Biochemist: The target is the E3 UFM1-protein ligase 1 homolog from Rhabditida: MPTTWADIQRLAADLQRVQLTEGSKRISEKNCVEIMSRLLATKAVDIVFTTDGRAYVTKKHLMTEIKNECLGNDGRISLSDLSRALNIDYEHIENAVKVILKQSDSFELFNAELISKKYVENISDEVNKKLSKLGVLSTSQLAKTWDLPTDVLNDLVLNEVGIKINAFRDDDKIYTIEYLEFQKNLLRAVVNSLTR

The starting minibinder is: GPPKLYFDVEEFREIFGDAMSDQEITDGVNLMFRHLMGLDEAIQRATTPARRARLERELEEAIEVYRREFAELAARNARR

Predicted complex (target, then binder):
């Protein structure tokens, strides 16, 4: 029987050679989780199996890969795309995302899409750039531009109008102070022309 | 080939300490993982009660040896 780490690793290598000769078979996730939890005694270790049958992934590593994949996809990615990209069943992606959302405010979930805080900040920056050029923007058109429901855009981005977004809001429009002053001056001219 | 475990190295860093490289930890954990999963697979395929009982004892013994070695390594690294 092995009595040291080196002896254990030597035995493990011998066992792997036998398994390769006979081929490997998929082991259930439940058995894997039970064995690893017993091994670590004081830690729960959640492990999932990849859909291609080639690997096991710890829950912690899966959460790391989900975050990295989201950020590598410009900060927005659907859960179905995550499932396909990572070779992990959709249910496991969904469960891991729920944990990510509880542990951090750096991500949001809308309509089965994972959205990073950086993505939201990029929208805000782009809106400010557009406002500096145009003076006024339609909030409903902005929702279409980024393919977000209007209520989601309002909650994530447009709640920062007057703070991160240098603008005023009236109904479906946001506009700069310069645009507002231009409109006021135009109205004054019209009113003055009517009084003669 | 045989199934691999993907994990963040930091999940085991407390046990193995800074003296082991990320690759050494990855390789060691994967050897251990494949050993235990191989025993579990053999248990599931056992055709006689006697063989199953022997393999179950081997799995229990392997888990206890690994747990003891991890506890010893973690204790040694905490004293550094």
């Amino acid at each position: 029987m092995p009595t040291t780490w080196a002896d254990i690793q030597r035995l493990a290598a011998d066992l792997q050679r036998v398994q390769l000769t006979e081929g490997s078979k998929r082991i259930s996730e439940k058995n894997c989780v039970e064995i690893m939890s017993r091994l670590l005694a004081t830690k729960a270790v959640d492990i999932v199996f990849t859909t291609d049958g080639r690997a096991y992934v710890t829950k912690k590593h899966l959460m790391t890969e989900i975050k990295n994949e989201c950020l590598g996809n410009d900060g927005r990615i659907s859960l179905s795309d995550l499932s396909r990209a990572l070779n992990i069943d959709y249910e496991h992606i969904e469960n891991a995302v729920k944990v990510i959302l509880k542990q951090s405010d750096s991500f949001e979930l809308f309509n089965a899409e994972l959205i990073s805080k950086k993505y939201v900040e990029n929208i805000s920056d782009e809106v400010n750039k557009k406002l500096s050029k145009l003076g006024v923007l339609s909030t409903s058109q902005l929702a279409k531009t980024w393919d977000l429901p209007t209520d989601v855009l309002n909650d994530l981005v447009l709640n920062e109008v007057g703070i991160k977004i240098n603008a005023f809001r009236d109904d479906d429009k946001i506009y700069t102070i310069e645009y507002l002053e231009f409109q006021k001056n135009l109205l004054r001219a019209v009113v003055n022309s009517l009084t003669r | 080939g045989p199934p691999k475990l993907y994990f963040d190295v930091e999940e085991f860093r407390e046990i193995f300490g800074d003296a082991m490289s990320d690759q050494e930890i990855t390789d060691g954990v994967n050897l251990m993982f494949r050993h235990l999963m191989g025993l579990d697979e053999a248990i599931q395929r056992a055709t006689t009660p006697a063989r199953r009982a022997r393999l179950e004892r081997e799995l229990e013994e392997a888990i206890e040896v690994y747990r003891r070695e991890f506890a010893e390594l973690a204790a040694r690294n905490a004293r550094r």

Every structure and binding outcome here is computed, not measured.

Is the binder candidate p.Glu11Gln + p.Met32Phe favourable or unfavourable for binding?

Structural biologist: Strongly unfavourable, the prediction says. Originally, binder Glu11 hydrogen-bonds to target Thr58, and binder Met32 rests against target Leu39. The candidate has no reliable placement, so neither mutation can be singled out.

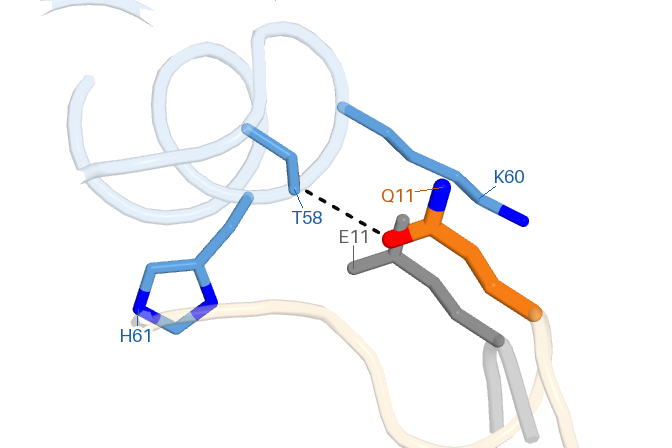
p.Glu11Gln, with the old side chain gray, the new one orange, and target Thr58, Lys60 and His61 blue. These views use one predicted model apiece and draw its polar contacts as dashes; a bond that most other predictions lack is treated as absent in the text.

Biochemist: With p.Pro3Trp + p.Leu5Met + p.Leu36Gly + p.Phe70Trp, does the binder hold on any differently?

Structural biologist: Yes, its predicted hold weakens. The binder shifts and its Trp3 reaches target Gln19, but its Gly36 only grazes target Ile35, and position 70 leaves target Leu39 and Leu40. Lost hydrophobic packing may outweigh the gain.

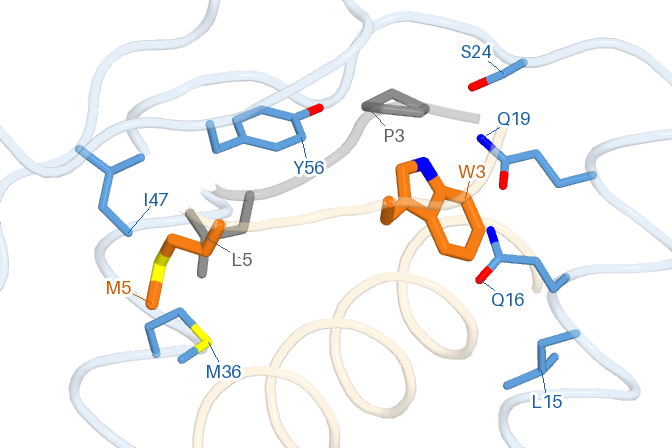
p.Leu5Met + p.Pro3Trp, with target Gln19, Ile47 and Tyr56.

Biochemist: Is p.Pro2Trp + p.Glu11Met + p.Asp40Asn + p.Glu69Phe an upgrade?

Structural biologist: No, a large predicted downgrade, with no credible complex. Methionine cannot replace binder Glu11's side-chain hydrogen bonding, which may contribute.

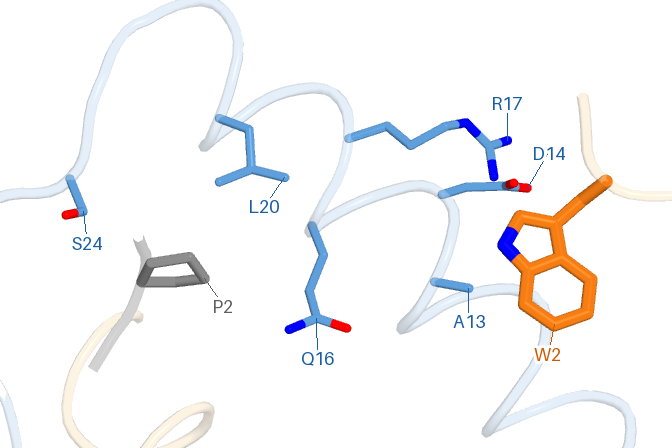
p.Pro2Trp overlaid on the earlier complex, with target Gln16 and Leu20.

Biochemist: Is p.Gly1His + p.Lys4Trp + p.Arg34Ser + p.Glu41Gln favourable?

Structural biologist: It is computed to be unfavourable. Binder Gln41 gains a hydrogen bond to target Lys25's backbone, but strand position 4 loses its backbone bond to target Arg54, and the binder's short Ser34 scarcely reaches target Gln16.

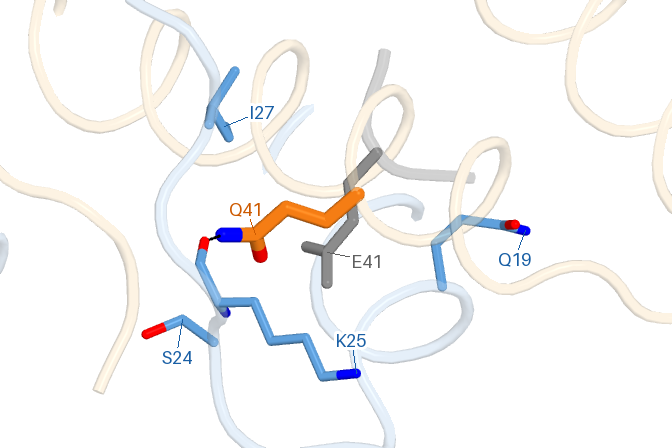
p.Glu41Gln, with target Lys25 and Ile27.

Biochemist: Does p.Tyr6Ala + p.Leu31Phe + p.Arg34Trp + p.Leu59Gln change the hold?

Structural biologist: Yes, the modelled hold loosens despite new aromatic packing. Binder Ala6 keeps the strand pairing but lacks tyrosine's reach to target Ala55, and binder Asp40 loses its hydrogen bond to target Asn31.

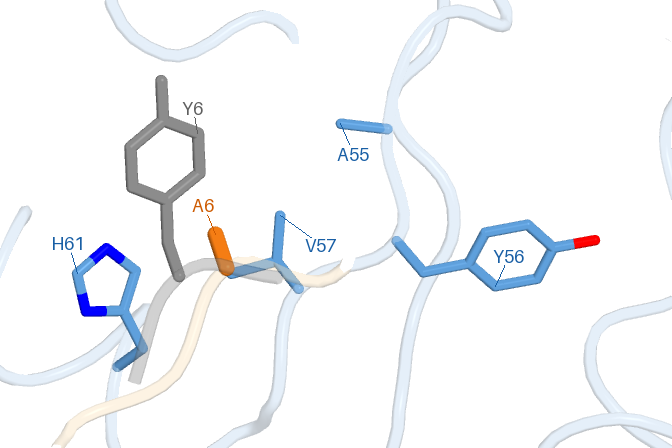
p.Tyr6Ala, with target Ala55, Val57 and His61.

Biochemist: Does p.Pro3Tyr + p.Gln44Ser improve on the current lead?

Structural biologist: No, it's a predicted sideways move, so it isn't kept. In the binder's opening loop, Tyr3 adds a hydrogen bond to target Lys25's backbone and touches target Ile27, without evident net benefit.

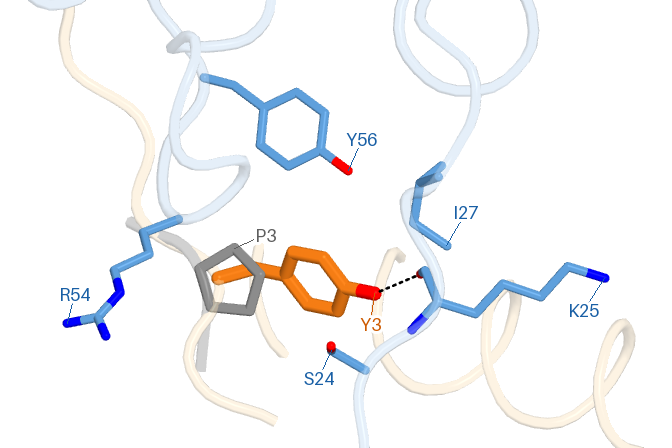
p.Pro3Tyr, with target Lys25, Ile27 and Tyr56.

Biochemist: Is p.Glu11Asp + p.Gly28Tyr favourable or unfavourable?

Structural biologist: Unfavourable, by prediction. Binder Asp11 still bonds to target Thr58, and binder Tyr28 meets target Trp5, but binder Phe33 loses target Met36. Either the shorter acid or the added bulk could be responsible.

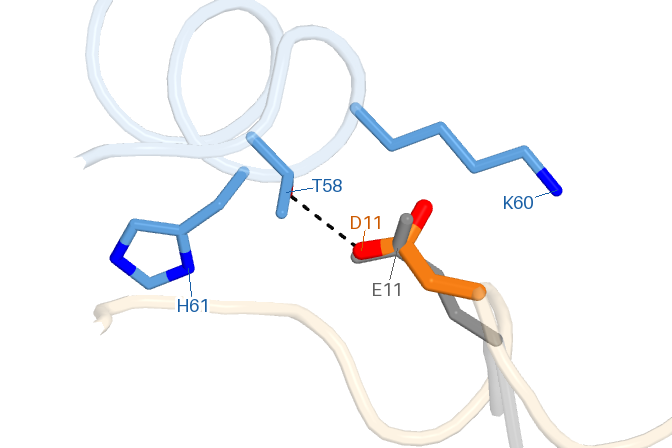
p.Glu11Asp, with target Thr58 and Lys60.

Biochemist: If we swap in p.Arg34Tyr + p.Arg45Leu + p.Glu69Asp + p.Phe70Met, does the grip change?

Structural biologist: Not really; it is predicted to be similar, so the starting design stays. Binder Met70 keeps target Leu39 but loses target Trp5 and Leu40. New packing elsewhere, including binder Leu36 against target Leu39, may compensate.

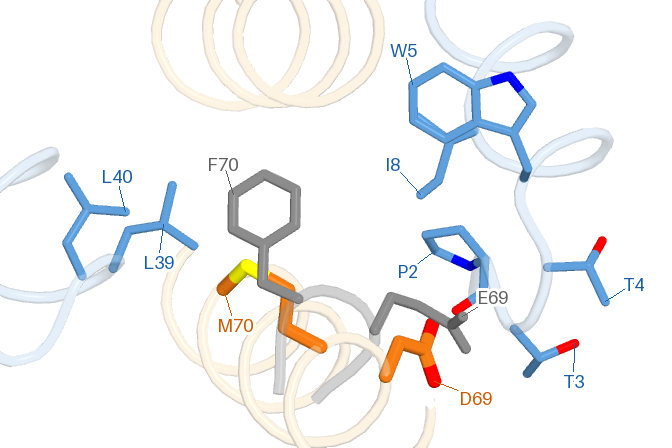
p.Glu69Asp + p.Phe70Met, with target Trp5, Leu39 and Leu40.

Biochemist: Is p.Lys4Phe + p.Tyr66Gln an upgrade?

Structural biologist: Yes, a predicted upgrade, and it becomes the current lead. Locally, contacts shrink: position 4 loses its backbone bond to target Arg54, and position 66 leaves target Ile8. However, the binder shifts, bringing its Phe12, Leu36 and Met37 against target Met36, Leu39 and Tyr56, respectively. That repacking may explain the gain.

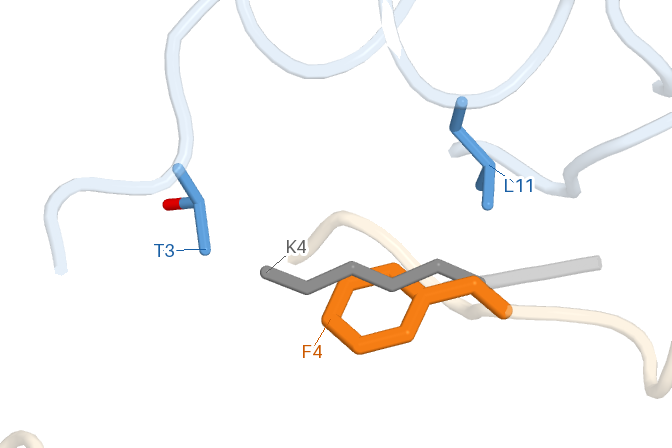
p.Lys4Phe, with the old binder overlaid on the new complex and target Thr3 and Leu11 shown.

Biochemist: Is p.Leu5Thr + p.Tyr6Asn + p.Arg67Val + p.Phe70Val favourable?

Structural biologist: It is predicted to be very unfavourable, with no convincing docking. In the current lead, binder Leu5 and Tyr6 cover target strand residues Ile47 and Ala55 to Val57. Smaller polar replacements may suit that surface poorly.

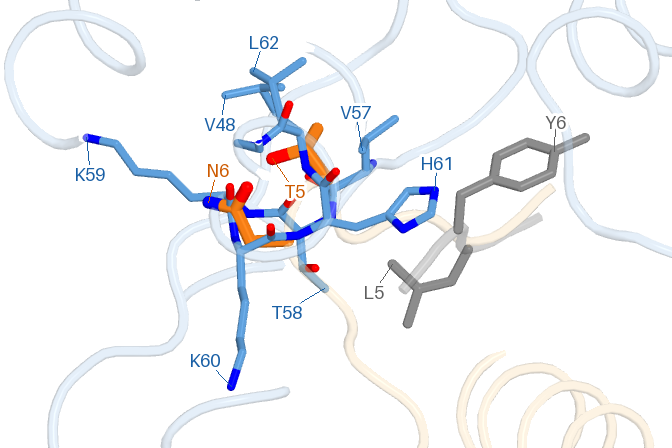
p.Tyr6Asn + p.Leu5Thr overlaid on the earlier complex, with target Val57, Thr58 and His61.

Biochemist: Does p.Phe7Tyr + p.Glu11Tyr + p.Phe12Trp + p.Leu36Met alter the hold?

Structural biologist: Yes, the predicted hold falls sharply, leaving no dependable arrangement. Binder Glu11's carboxylate is gone, and tryptophan might crowd target Met36 and Leu40, where binder Phe12 fits.

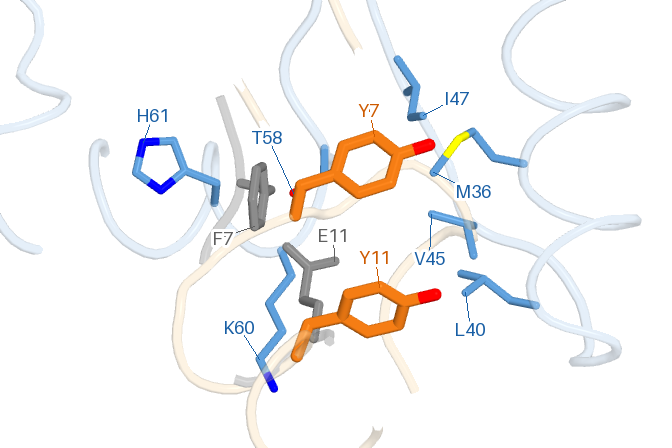
p.Phe7Tyr + p.Glu11Tyr overlaid on the earlier complex, with target Thr58 and Lys60.

Biochemist: Is p.Pro2Ala + p.Leu5His + p.Glu11Ala + p.Ile63Gln a step up?

Structural biologist: No, a long predicted step down, without a trustworthy complex. Alanine cannot make the side-chain bond to target Thr58, and polar groups replace the binder's hydrophobic contacts with target Ile47 and Ile35. Any of these could matter.

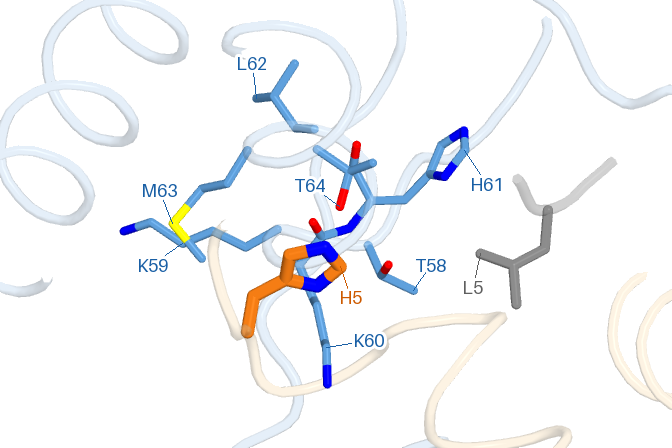
p.Leu5His overlaid on the earlier complex, with target Thr58 and His61.

Biochemist: Does p.Phe7Val + p.Asp8Gly + p.Ile15Met + p.Met37Leu favour binding?

Structural biologist: No, it is computed to be highly unfavourable, and its placement is unresolved. One plausible cause is losing binder Asp8, a loop residue that hydrogen-bonds to target His61 and Thr64.

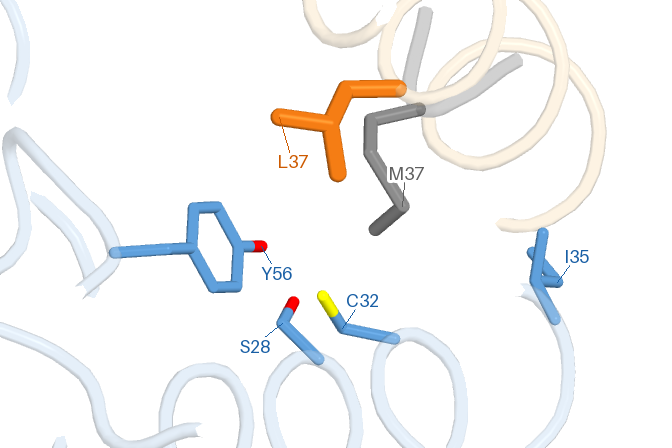
p.Met37Leu overlaid on the earlier complex, with target Cys32 and Tyr56.

Biochemist: With p.Phe12Arg + p.Gln44Glu, is the grip any different?

Structural biologist: Yes, it is predicted to be far weaker, with no settled binding mode. Binder Gln44 only skims the target, so the likelier problem is putting a charge where binder Phe12 meets the target's hydrophobic Met36 and Leu40.

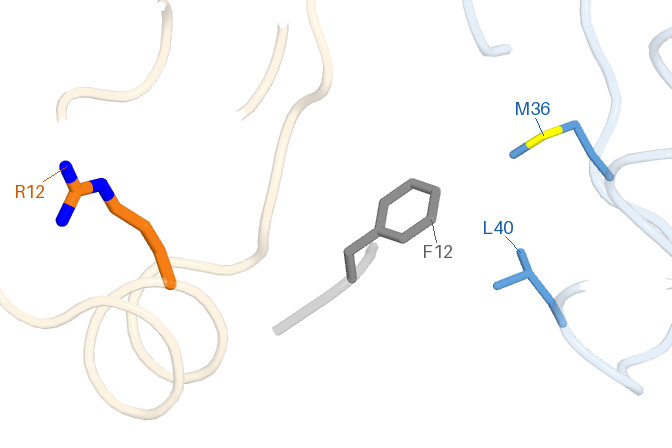
p.Phe12Arg overlaid on the earlier complex, with target Met36 and Leu40.

Biochemist: Is p.Glu11Arg + p.Phe33Tyr an upgrade?

Structural biologist: No, a severe predicted downgrade, with no reliable fit. Arginine may repel target Lys60, while tyrosine adds a hydroxyl where binder Phe33 nestles among target Cys32, Met36 and Tyr56. The effects cannot be separated.

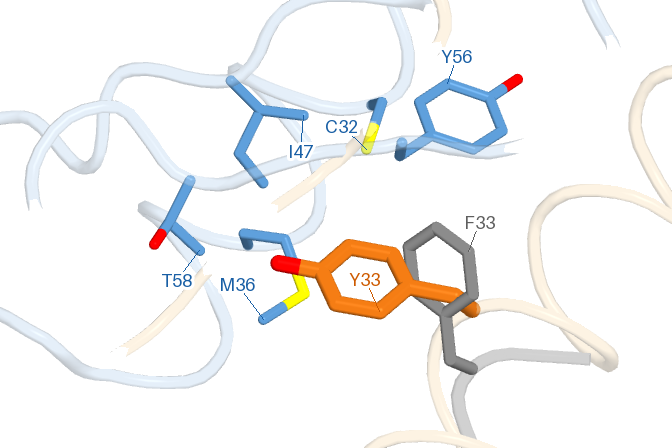
p.Phe33Tyr overlaid on the earlier complex, with target Cys32, Met36 and Tyr56.

Biochemist: Is p.Tyr6Arg + p.Gly28Arg + p.Ile63Leu + p.Gln66Tyr favourable or unfavourable?

Structural biologist: Favourable in the prediction, making it the current lead. Binder Arg6 preserves the strand pairing and packing while adding a salt bridge to target Glu65. That plausibly helps, though it isn't isolated. Binder Leu63 moves from target Ile35 and Arg38 to target Leu39, which the restored binder Tyr66 also touches. Binder Arg28 makes no lasting contact.

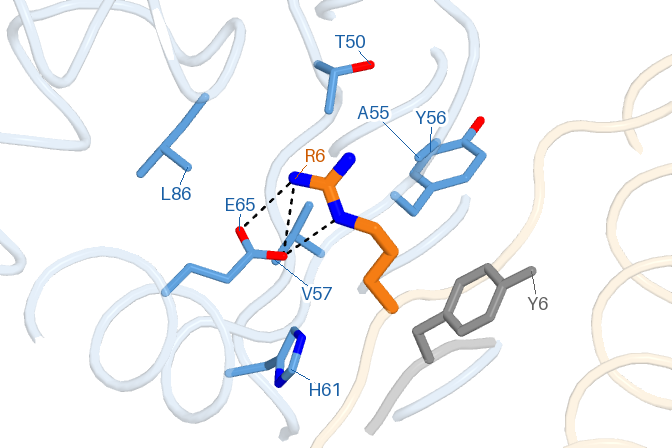
p.Tyr6Arg, with target Ala55, Val57 and Glu65.

Biochemist: Does p.Pro2Leu + p.Phe4Leu + p.Arg6Leu + p.Arg28Ala change the hold?

Structural biologist: Yes, the modelled hold is much weaker. Binder Leu6 keeps the backbone bonds but cannot form the salt bridge to target Glu65. The binder also shifts, and its Met37 leaves target Tyr56. New packing at target Trp5 and Leu20 apparently cannot compensate.

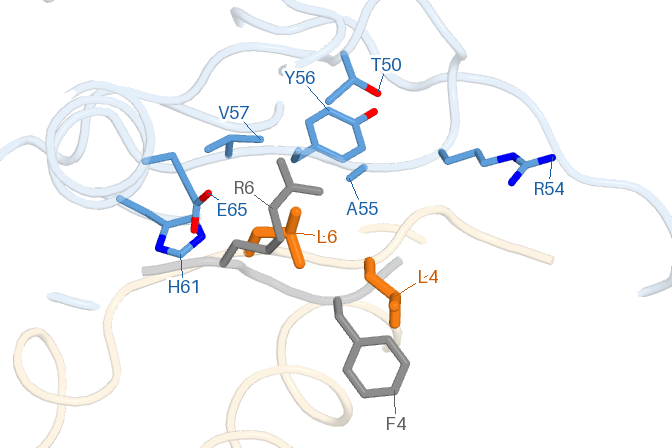
p.Arg6Leu + p.Phe4Leu, with target Arg54, Tyr56 and Glu65.

Biochemist: Which design is best overall?

Structural biologist: The one carrying p.Lys4Phe + p.Tyr6Arg + p.Gly28Arg + p.Ile63Leu, predicted to bind far better than the start: GPPFLRFDVEEFREIFGDAMSDQEITDRVNLMFRHLMGLDEAIQRATTPARRARLERELEEALEVYRREFAELAARNARR

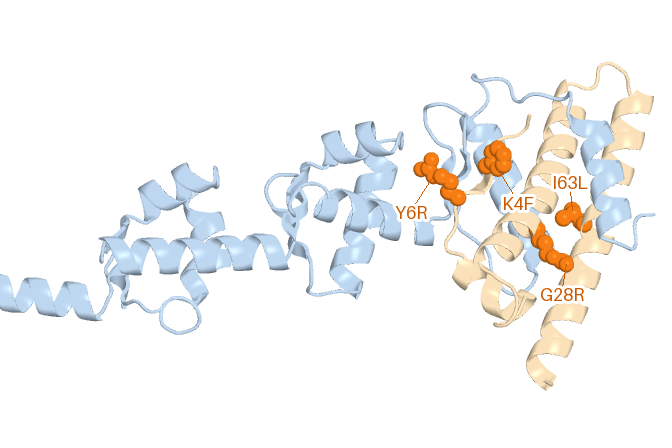
The final complex, with the target pale blue, the binder pale orange and the changed side chains as orange spheres.

Biochemist: What does this target want from a binder?

Structural biologist: The predictions favour a strand at binder positions 4 to 6, pairing with the backbone of target Arg54, Tyr56 and Thr58, with hydrophobic Leu5 on the binder and its Arg6 reaching target Glu65. They favour acids at binder positions 8, 11, 40 and 60, facing target His61, Thr58, Asn31 and Arg38, respectively. Nonpolar or aromatic side chains at binder positions 32, 33, 36, 37, 63, 66 and 70 cover the target's helical surface from Cys32 to Leu40.

They disfavour trimming that packing heavily, charging binder position 12, or replacing binder Glu11: every candidate lacking an acid there fails to dock convincingly. Extra contacts alone promise no gain. Because the mutations always come in groups, each single-position preference remains an inference.